# Reading a minibinder's interface with a mollusc von Hippel-Lindau domain protein

Our target is a von Hippel-Lindau disease tumour suppressor beta domain-containing protein from Mollusca, or possibly one domain of it: MSATDQADGPSTSRPQQPRRHNPPRLQSGRSQVHSFVRFVNQTLRKVDIVWLNYEGARVRYKTLQPDQFVDVNTFVGHPWIFRDADTGDKLMVQLQEVFEPIGYNINEGWPPQRRVVRISIPVYSLQQRCLQILRDMVPPSRVESLDIPLTLKQEIQELVASKSSYNNNNSKSHQNST

Our starting design is a minibinder of 75 residues: NLISEAEFKSLYRMHMDELEVLEKGYQQEVKKIRERARKGDSSSEEEKLKNLYEKYEQYKQDILNAMDEAYAEYN

The two are predicted to dock like this:
């Protein structure tokens, strides 16, 4: 798990084990072994399917509405992540934030059947879920006036900032085109 | 307009690699089918090659469609 991801406020600690120490850098390696997948959005969220390219940059491959899927031919060593398209909240596959494709088995004949990969919502604490709801219901300018403890206000402000940063990055991609 | 030039170039490179690997996999499977036919069972060779070609063309078209979508999102 990357130590530089600071925007993990809504998601988090679960019984599922993370990857072990010294994980590979989150970027695509050489395109050698095919992996045939179907990403299925099993959430009620609009989901960005994000490829981490050869330089580790995030590339939005496709956005899925609830229950939609997309078929992707990718490669072993090509990591993918999944984000709520409206908020940037981290989503999960197989109880992990990063999907690492499993390679095609040459003995199964060509082309192999697609592996279904289901995108799900992390298990949030009640407090985390309430803070997300407040982020989305309360105008950012009114967060300071909420009658709640300061530490919870700070958490909401972090969620608001993360959402704004995610949306700004999406908007900046469009500006460069026009 | 929905993706940047850098995003488009990265997707295009990935899809070009995808086409190359698809072609190689197809050619290898053709060789396997023909080798089995030479060793004794040629009765279904033409049907197997036809079915393989149709699957290959479907996957190839899916990749080309994904490239077209990336181009449209860039423009």
């Amino acid at each position: 798990m990357s130590a530089t991801d600071q925007a993990d406020g809504p998601s988090t600690s679960r019984p599922q084990q993370p990857r072990r120490h010294n994980p590979p850098r989150l970027q695509s390696g050489r395109s050698q072994v095919h992996s045939f997948v179907r990403f299925v959005n099993q959430t009620l969220r609009k989901v960005d399917i994000v490829w981490l390219n050869y330089e580790g940059a995030r590339v939005r491959y496709k956005t899925l509405q609830p229950d939609q899927f997309v078929d992707v031919n990718t490669f072993v060593g090509h990591p993918w992540i999944f984000r709520d398209a409206d908020t940037g909240d981290k989503l999960m596959v197989q109880l992990q934030e990063v999907f690492e494709p499993i390679g095609y088995n040459i003995n199964e004949g060509w082309p192999p059947q697609r592996r279904v990969v289901r995108i799900s919502i992390p298990v949030y604490s009640l407090q985390q879920r309430c803070l997300q709801i407040l982020r989305d219901m309360v105008p950012p300018s009114r967060v300071e006036s909420l009658d709640i403890p300061l530490t919870l206000k700070q958490e909401i402000q972090e969620l608001v900032a993360s959402k704004s940063s995610y949306n700004n990055n999406n908007s900046k991609s469009h500006q460069n085109s026009t | 307009n929905l993706i940047s030039e850098a995003e488009f170039k990265s997707l295009y490179r990935m899809h070009m690699d995808e086409l190359e690997v698809l072609e190689k996999g197809y050619q290898q499977e053709v060789k396997k089918i023909r080798e089995r036919a030479r060793k004794g069972d040629s009765s279904s060779e033409e049907e197997k090659l036809k079915n393989l070609y149709e699957k290959y063309e479907q996957y190839k078209q899916d990749i080309l469609n994904a490239m077209d979508e990336a181009y449209a999102e860039y423009n």

Let's walk across the site. The binder's first helix lies over the target's strands, passing Val59, Trp51, Asn53, Tyr61, Asn73, Phe75 and His34. Farther along, both binder helices meet a target loop carrying Trp110 and Pro111.

Every structure and outcome here is a computed prediction, with no experiment behind it. Each round makes one mutation in the best binder so far, which we call the template.

## The surface around target Trp51 and Ser31

We begin in the first helix with p.Met14Ile, and predicted binding is essentially unchanged. The binder's methionine rests against target Trp51 and Tyr61. The shorter, branched isoleucine keeps Trp51 and exchanges Tyr61 for Tyr54, Phe75 and His78, while binder Ser10 and Leu11 lose touch with target Trp51. This aromatic patch seems to accept either hydrophobic shape, and the template keeps Met14.

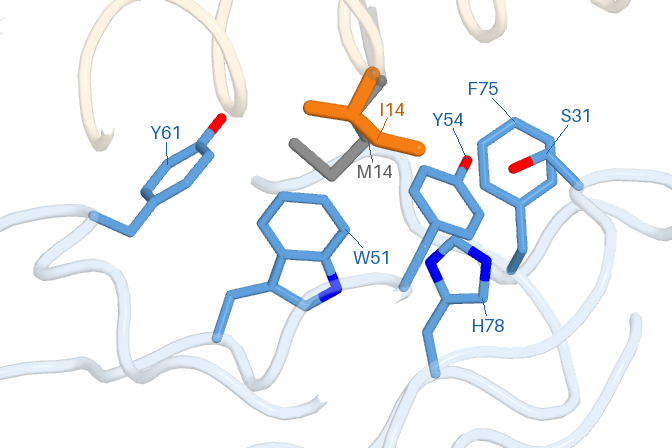
The p.Met14Ile site, with the old side chain in gray, the new one in orange and target residues, including Trp51, Tyr61 and Phe75, in blue. Here and below, any dashes link polar atoms that lie close in one sampled model; a bond that most other predictions lack is treated as absent in the text.

Round two, p.Asp17Arg, scores level with the template. Aspartate hydrogen-bonds to target Ser31 and Tyr54 and leans on Phe75. Arginine stays only with Ser31, bonding to its backbone, and a salt bridge appears between binder Arg13 and target Glu55. The sign of the charge at position 17 apparently matters little. Asp17 stays.

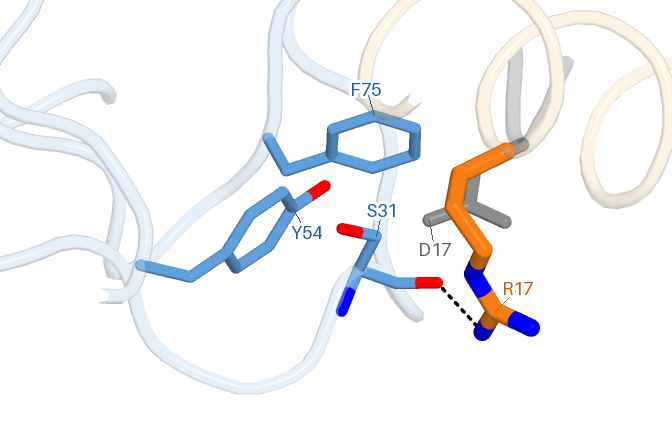
The p.Asp17Arg site beside target Ser31, Tyr54 and Phe75.

With p.Ser10Thr in round three, the modelled interaction gets much weaker. The binder's serine sits against target Trp51 and hydrogen-bonds to Asn53. Threonine offers a hydroxyl too, so perhaps there is no room for its extra methyl group. That is only an inference, since the variant cannot be placed reliably on the target. We keep serine.

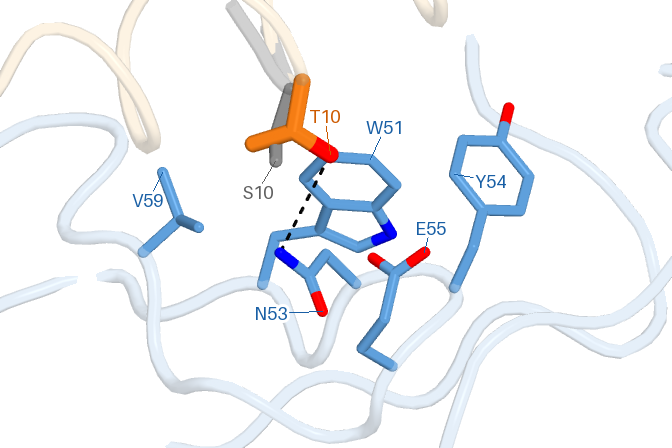
The p.Ser10Thr site among target Trp51, Asn53, Tyr54 and Val59.

## From target Trp110 to Phe75

Round four brings p.Tyr26Leu, farther along the first helix, and it is computed to be unfavorable. Tyrosine lies against target Trp110, whereas leucine finds no lasting partner. A broad aromatic ring probably reaches the tryptophan where a shorter aliphatic chain cannot, and Tyr26 remains.

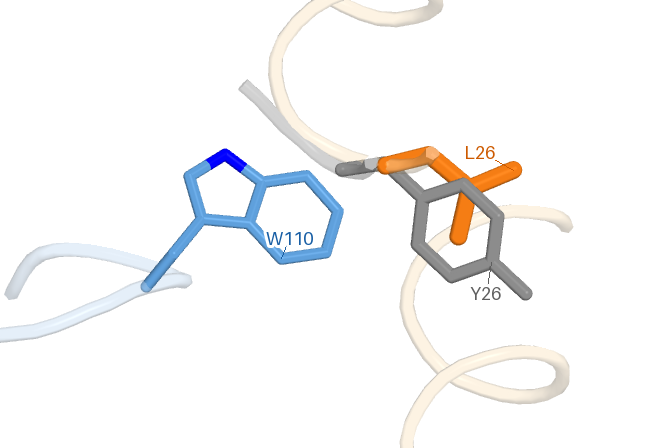
The p.Tyr26Leu site with target Trp110.

In round five, p.Leu22Ile scores below the template. Binder Leu22 also touches target Trp110, and the variant gives no trustworthy bound arrangement to compare. Isoleucine has the same composition but branches closer to the backbone, which may suit both the helix and the packing less well. We stay with leucine.

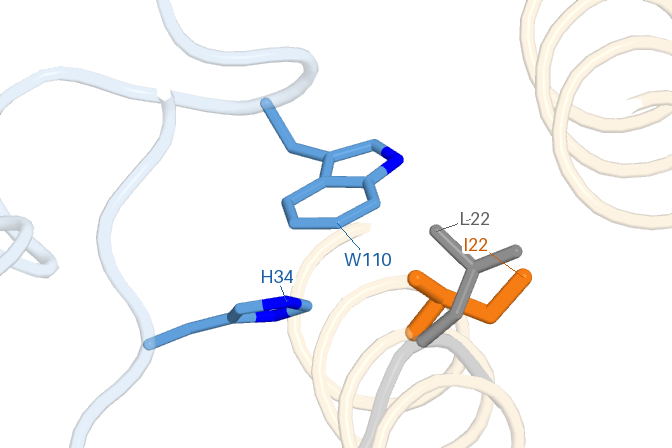
The p.Leu22Ile site near target His34 and Trp110.

Round six is p.Glu18Tyr, and predicted binding is far weaker. The binder's glutamate lies against target Asn73 and Phe75. With tyrosine, the binder's placement becomes uncertain. One plausible reading is that a large, rigid ring cannot fit between the helix and these strands. The mutation is dropped.

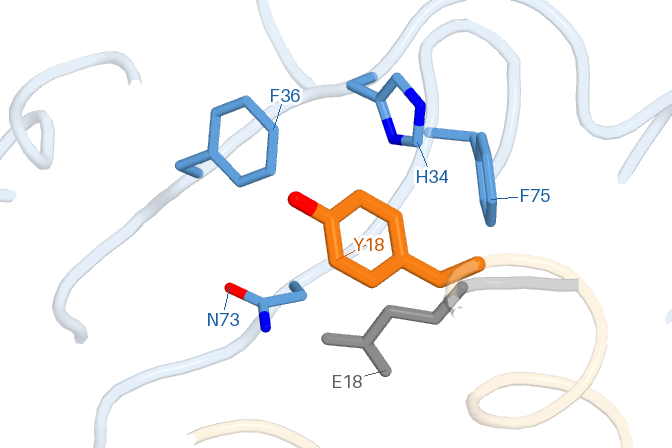
The p.Glu18Tyr site facing target His34, Phe36, Asn73 and Phe75.

Round seven, p.Gly25Leu, leaves the modelled interaction about where it was. Glycine only grazes target Trp110, while leucine reaches Phe36, Tyr104 and Trp110. Its neighbours rearrange, though: binder Lys55 and Tyr59 gain contact with the tryptophan as Tyr26 and Tyr56 lose it. The new hydrophobic packing may simply replace old packing, and Gly25 stays.

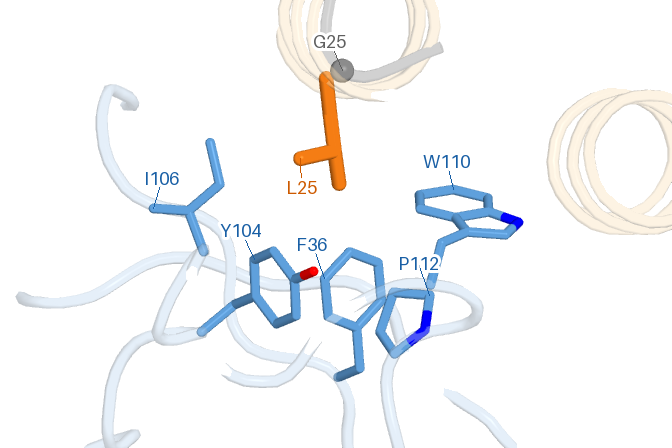
The p.Gly25Leu site with target Phe36, Tyr104 and Trp110.

## The edge by target Val59 and the chain ends

For round eight, p.Glu7Asn, near the start of the first helix, makes no appreciable difference to predicted binding. Both side chains rest on target Val59. Removing the negative charge brings no new contact, and the template is unchanged.

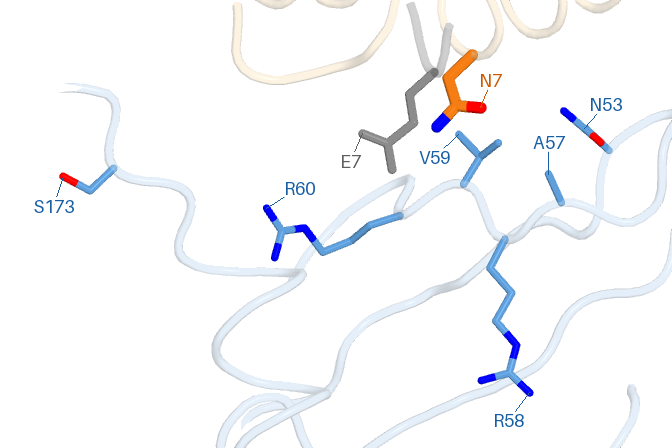
The p.Glu7Asn site alongside target Ala57, Arg58, Val59 and Arg60.

In round nine, p.Tyr74Gly, at the end of the second helix, scores below the template. Binder Tyr74 has no persistent contact with the target, and the variant has no dependable pose, so contacts do not explain this result. Glycine may loosen the helix or remove packing within the binder. Tyrosine is retained.

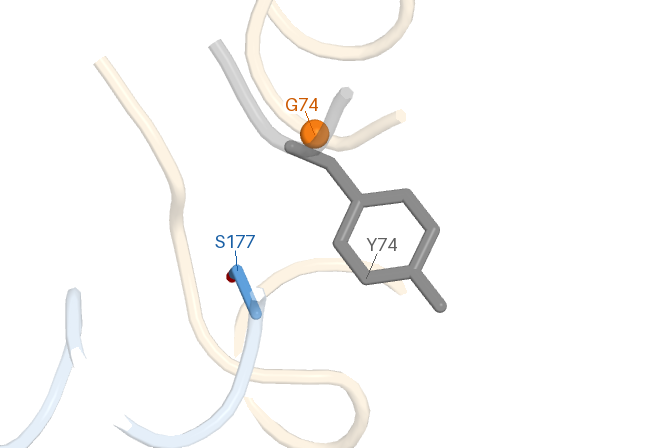
The p.Tyr74Gly variant overlaid on the template's pose, with target Ser177.

Round ten gives us p.Glu7Lys, and predicted binding is stronger. Lysine keeps the contact with target Val59 and adds a hydrogen bond to the backbone of Arg58. Since asparagine makes no difference here, losing the acid seems insufficient. More likely, lysine's long chain lies along the valine while its amine reaches a backbone carbonyl. Lys7 enters the template.

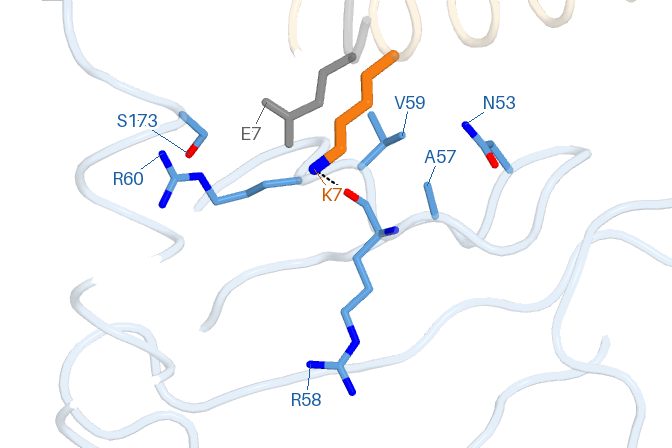
The p.Glu7Lys site alongside target Ala57, Arg58, Val59 and Arg60.

## The target's Trp110 loop and Asn53 strand

The modelled interaction gets weaker with p.Glu29Ile, our round eleven. Glutamate, late in the first helix, contacts target Trp110, and isoleucine touches both Trp110 and Ile106. As in round seven, binder Tyr59 gains the tryptophan while Tyr26 and Tyr56 lose it. This time the added hydrophobic contact may be too little to compensate. We keep Glu29.

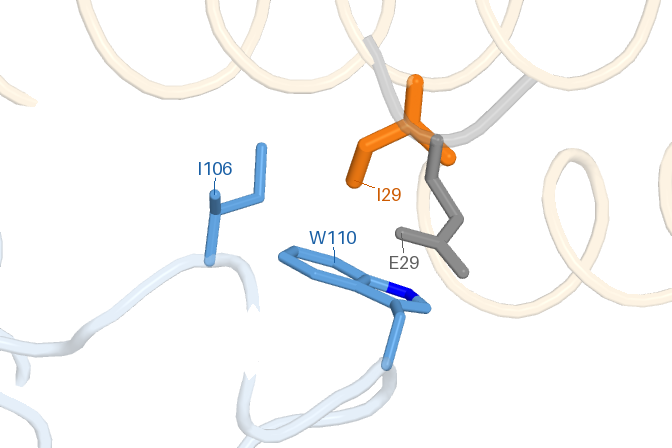
The p.Glu29Ile site with target Ile106 and Trp110.

Round twelve, p.Ser10Lys, scores far below the template. Serine's hydrogen bond to target Asn53 depends on a very short side chain, and with lysine no convincing complex emerges. Together with threonine, this suggests that the space beside target Trp51 is too tight for larger residues. Ser10 stays.

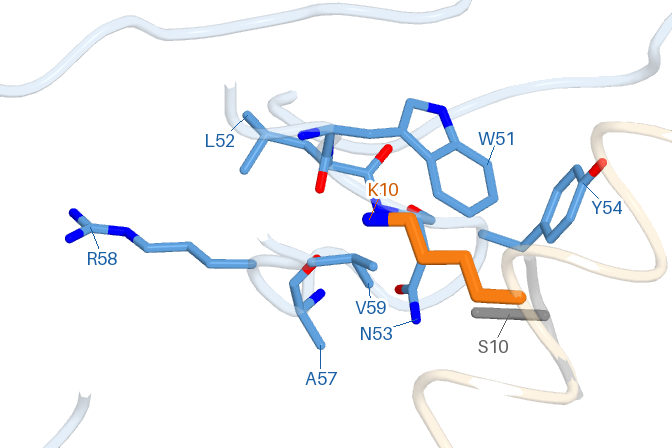
The p.Ser10Lys variant overlaid on the template's pose, with target Trp51, Asn53 and Val59.

## Around target His34 and Asn73

In round thirteen, p.Glu18Asn is computed to be favorable. Asparagine preserves glutamate's packing against target Asn73 and Phe75, and adds hydrogen bonds to His34 and the Asn73 backbone. An amide can both donate and accept hydrogen bonds, and this compact one appears to fit where tyrosine does not. Asn18 joins Lys7 in the template.

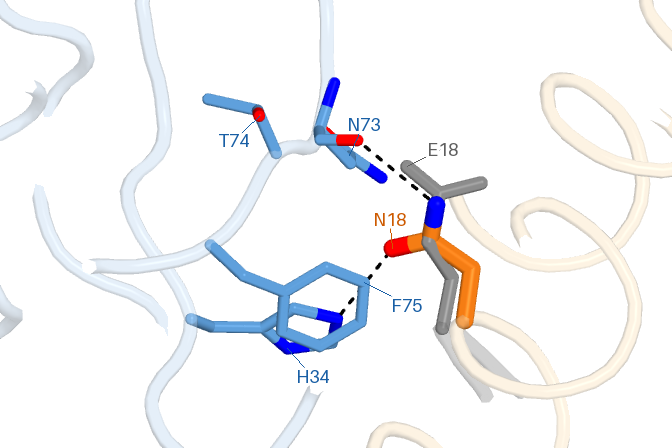
The p.Glu18Asn site facing target His34, Asn73, Thr74 and Phe75.

Round fourteen puts p.Ile63Asn in the second helix, and it scores above the template. Either residue only brushes target Asn73, so direct contacts do not account for the gain. Elsewhere, binder Asn18 now nestles against target His34 and also bonds to the Asn73 side chain, while target Phe75 exchanges binder Asp17 for Met14. The benefit may be indirect, with the first helix settling more snugly. We carry Asn63 forward.

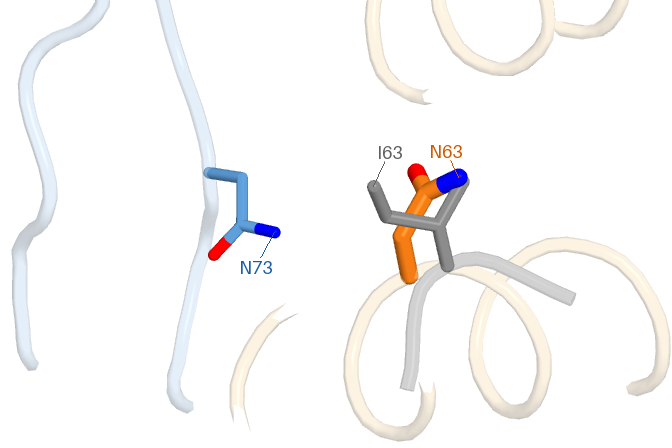
The p.Ile63Asn site with target Asn73.

With p.Asn18Gln in round fifteen, predicted binding is weaker. Glutamine still lies against target Asn73 and Phe75, but gives up the hydrogen bonds to His34 and Asn73 and bonds to the Thr74 backbone instead. The amide is the same, so the extra methylene probably carries it past its better partners. Asn18 remains.

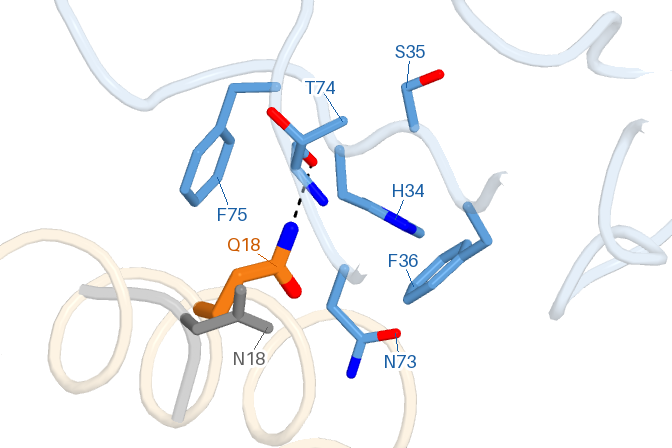
The p.Asn18Gln site facing target His34, Asn73, Thr74 and Phe75.

## The whole interface

The best design combines p.Glu7Lys, p.Glu18Asn and p.Ile63Asn. It scores far above the starting design, and its interface is predicted with confidence.

Here is its sequence: NLISEAKFKSLYRMHMDNLEVLEKGYQQEVKKIRERARKGDSSSEEEKLKNLYEKYEQYKQDNLNAMDEAYAEYN

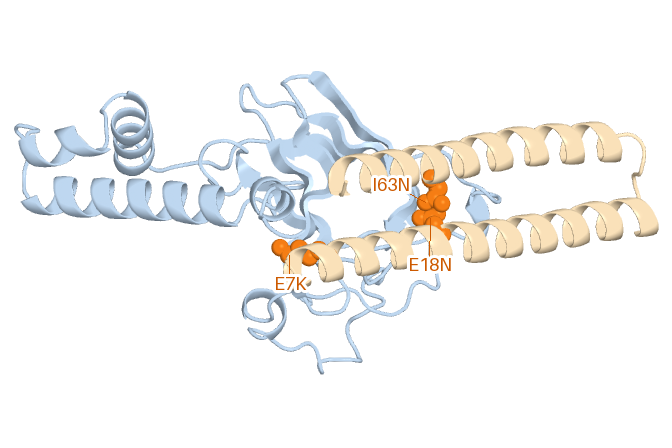
The final complex, with the target in pale blue, the binder in pale orange and the side chains of binder Lys7, Asn18 and Asn63 as orange spheres.

So what does this target want? Along its strands, the predictions favor polar binder side chains of a particular reach: a small serine at 10 for target Asn53, a short amide at 18 for target His34 and Asn73, and a long lysine at 7 for the target's Arg58 backbone. They also prefer asparagine to isoleucine at 63. Position 14 accepts either hydrophobic residue tried, and 17 accepts aspartate or arginine.

Around target Trp110, the predictions favor keeping binder Leu22, Tyr26 and Glu29. In the final model, binder Leu52 and Tyr56 also meet that ring, Tyr59 lies on target Phe36 and Pro111, and binder Asp62 and Glu69 form salt bridges with target Arg114 and Lys62, respectively. No round tests those positions.

The changes to avoid, on these predictions, are extra bulk at 10, a ring or longer amide at 18, branching near the backbone at 22 or 29, and loss of the tyrosines at 26 and 74. Added hydrophobic contact near target Trp110 brings no computed gain in the rounds where it displaces existing packing.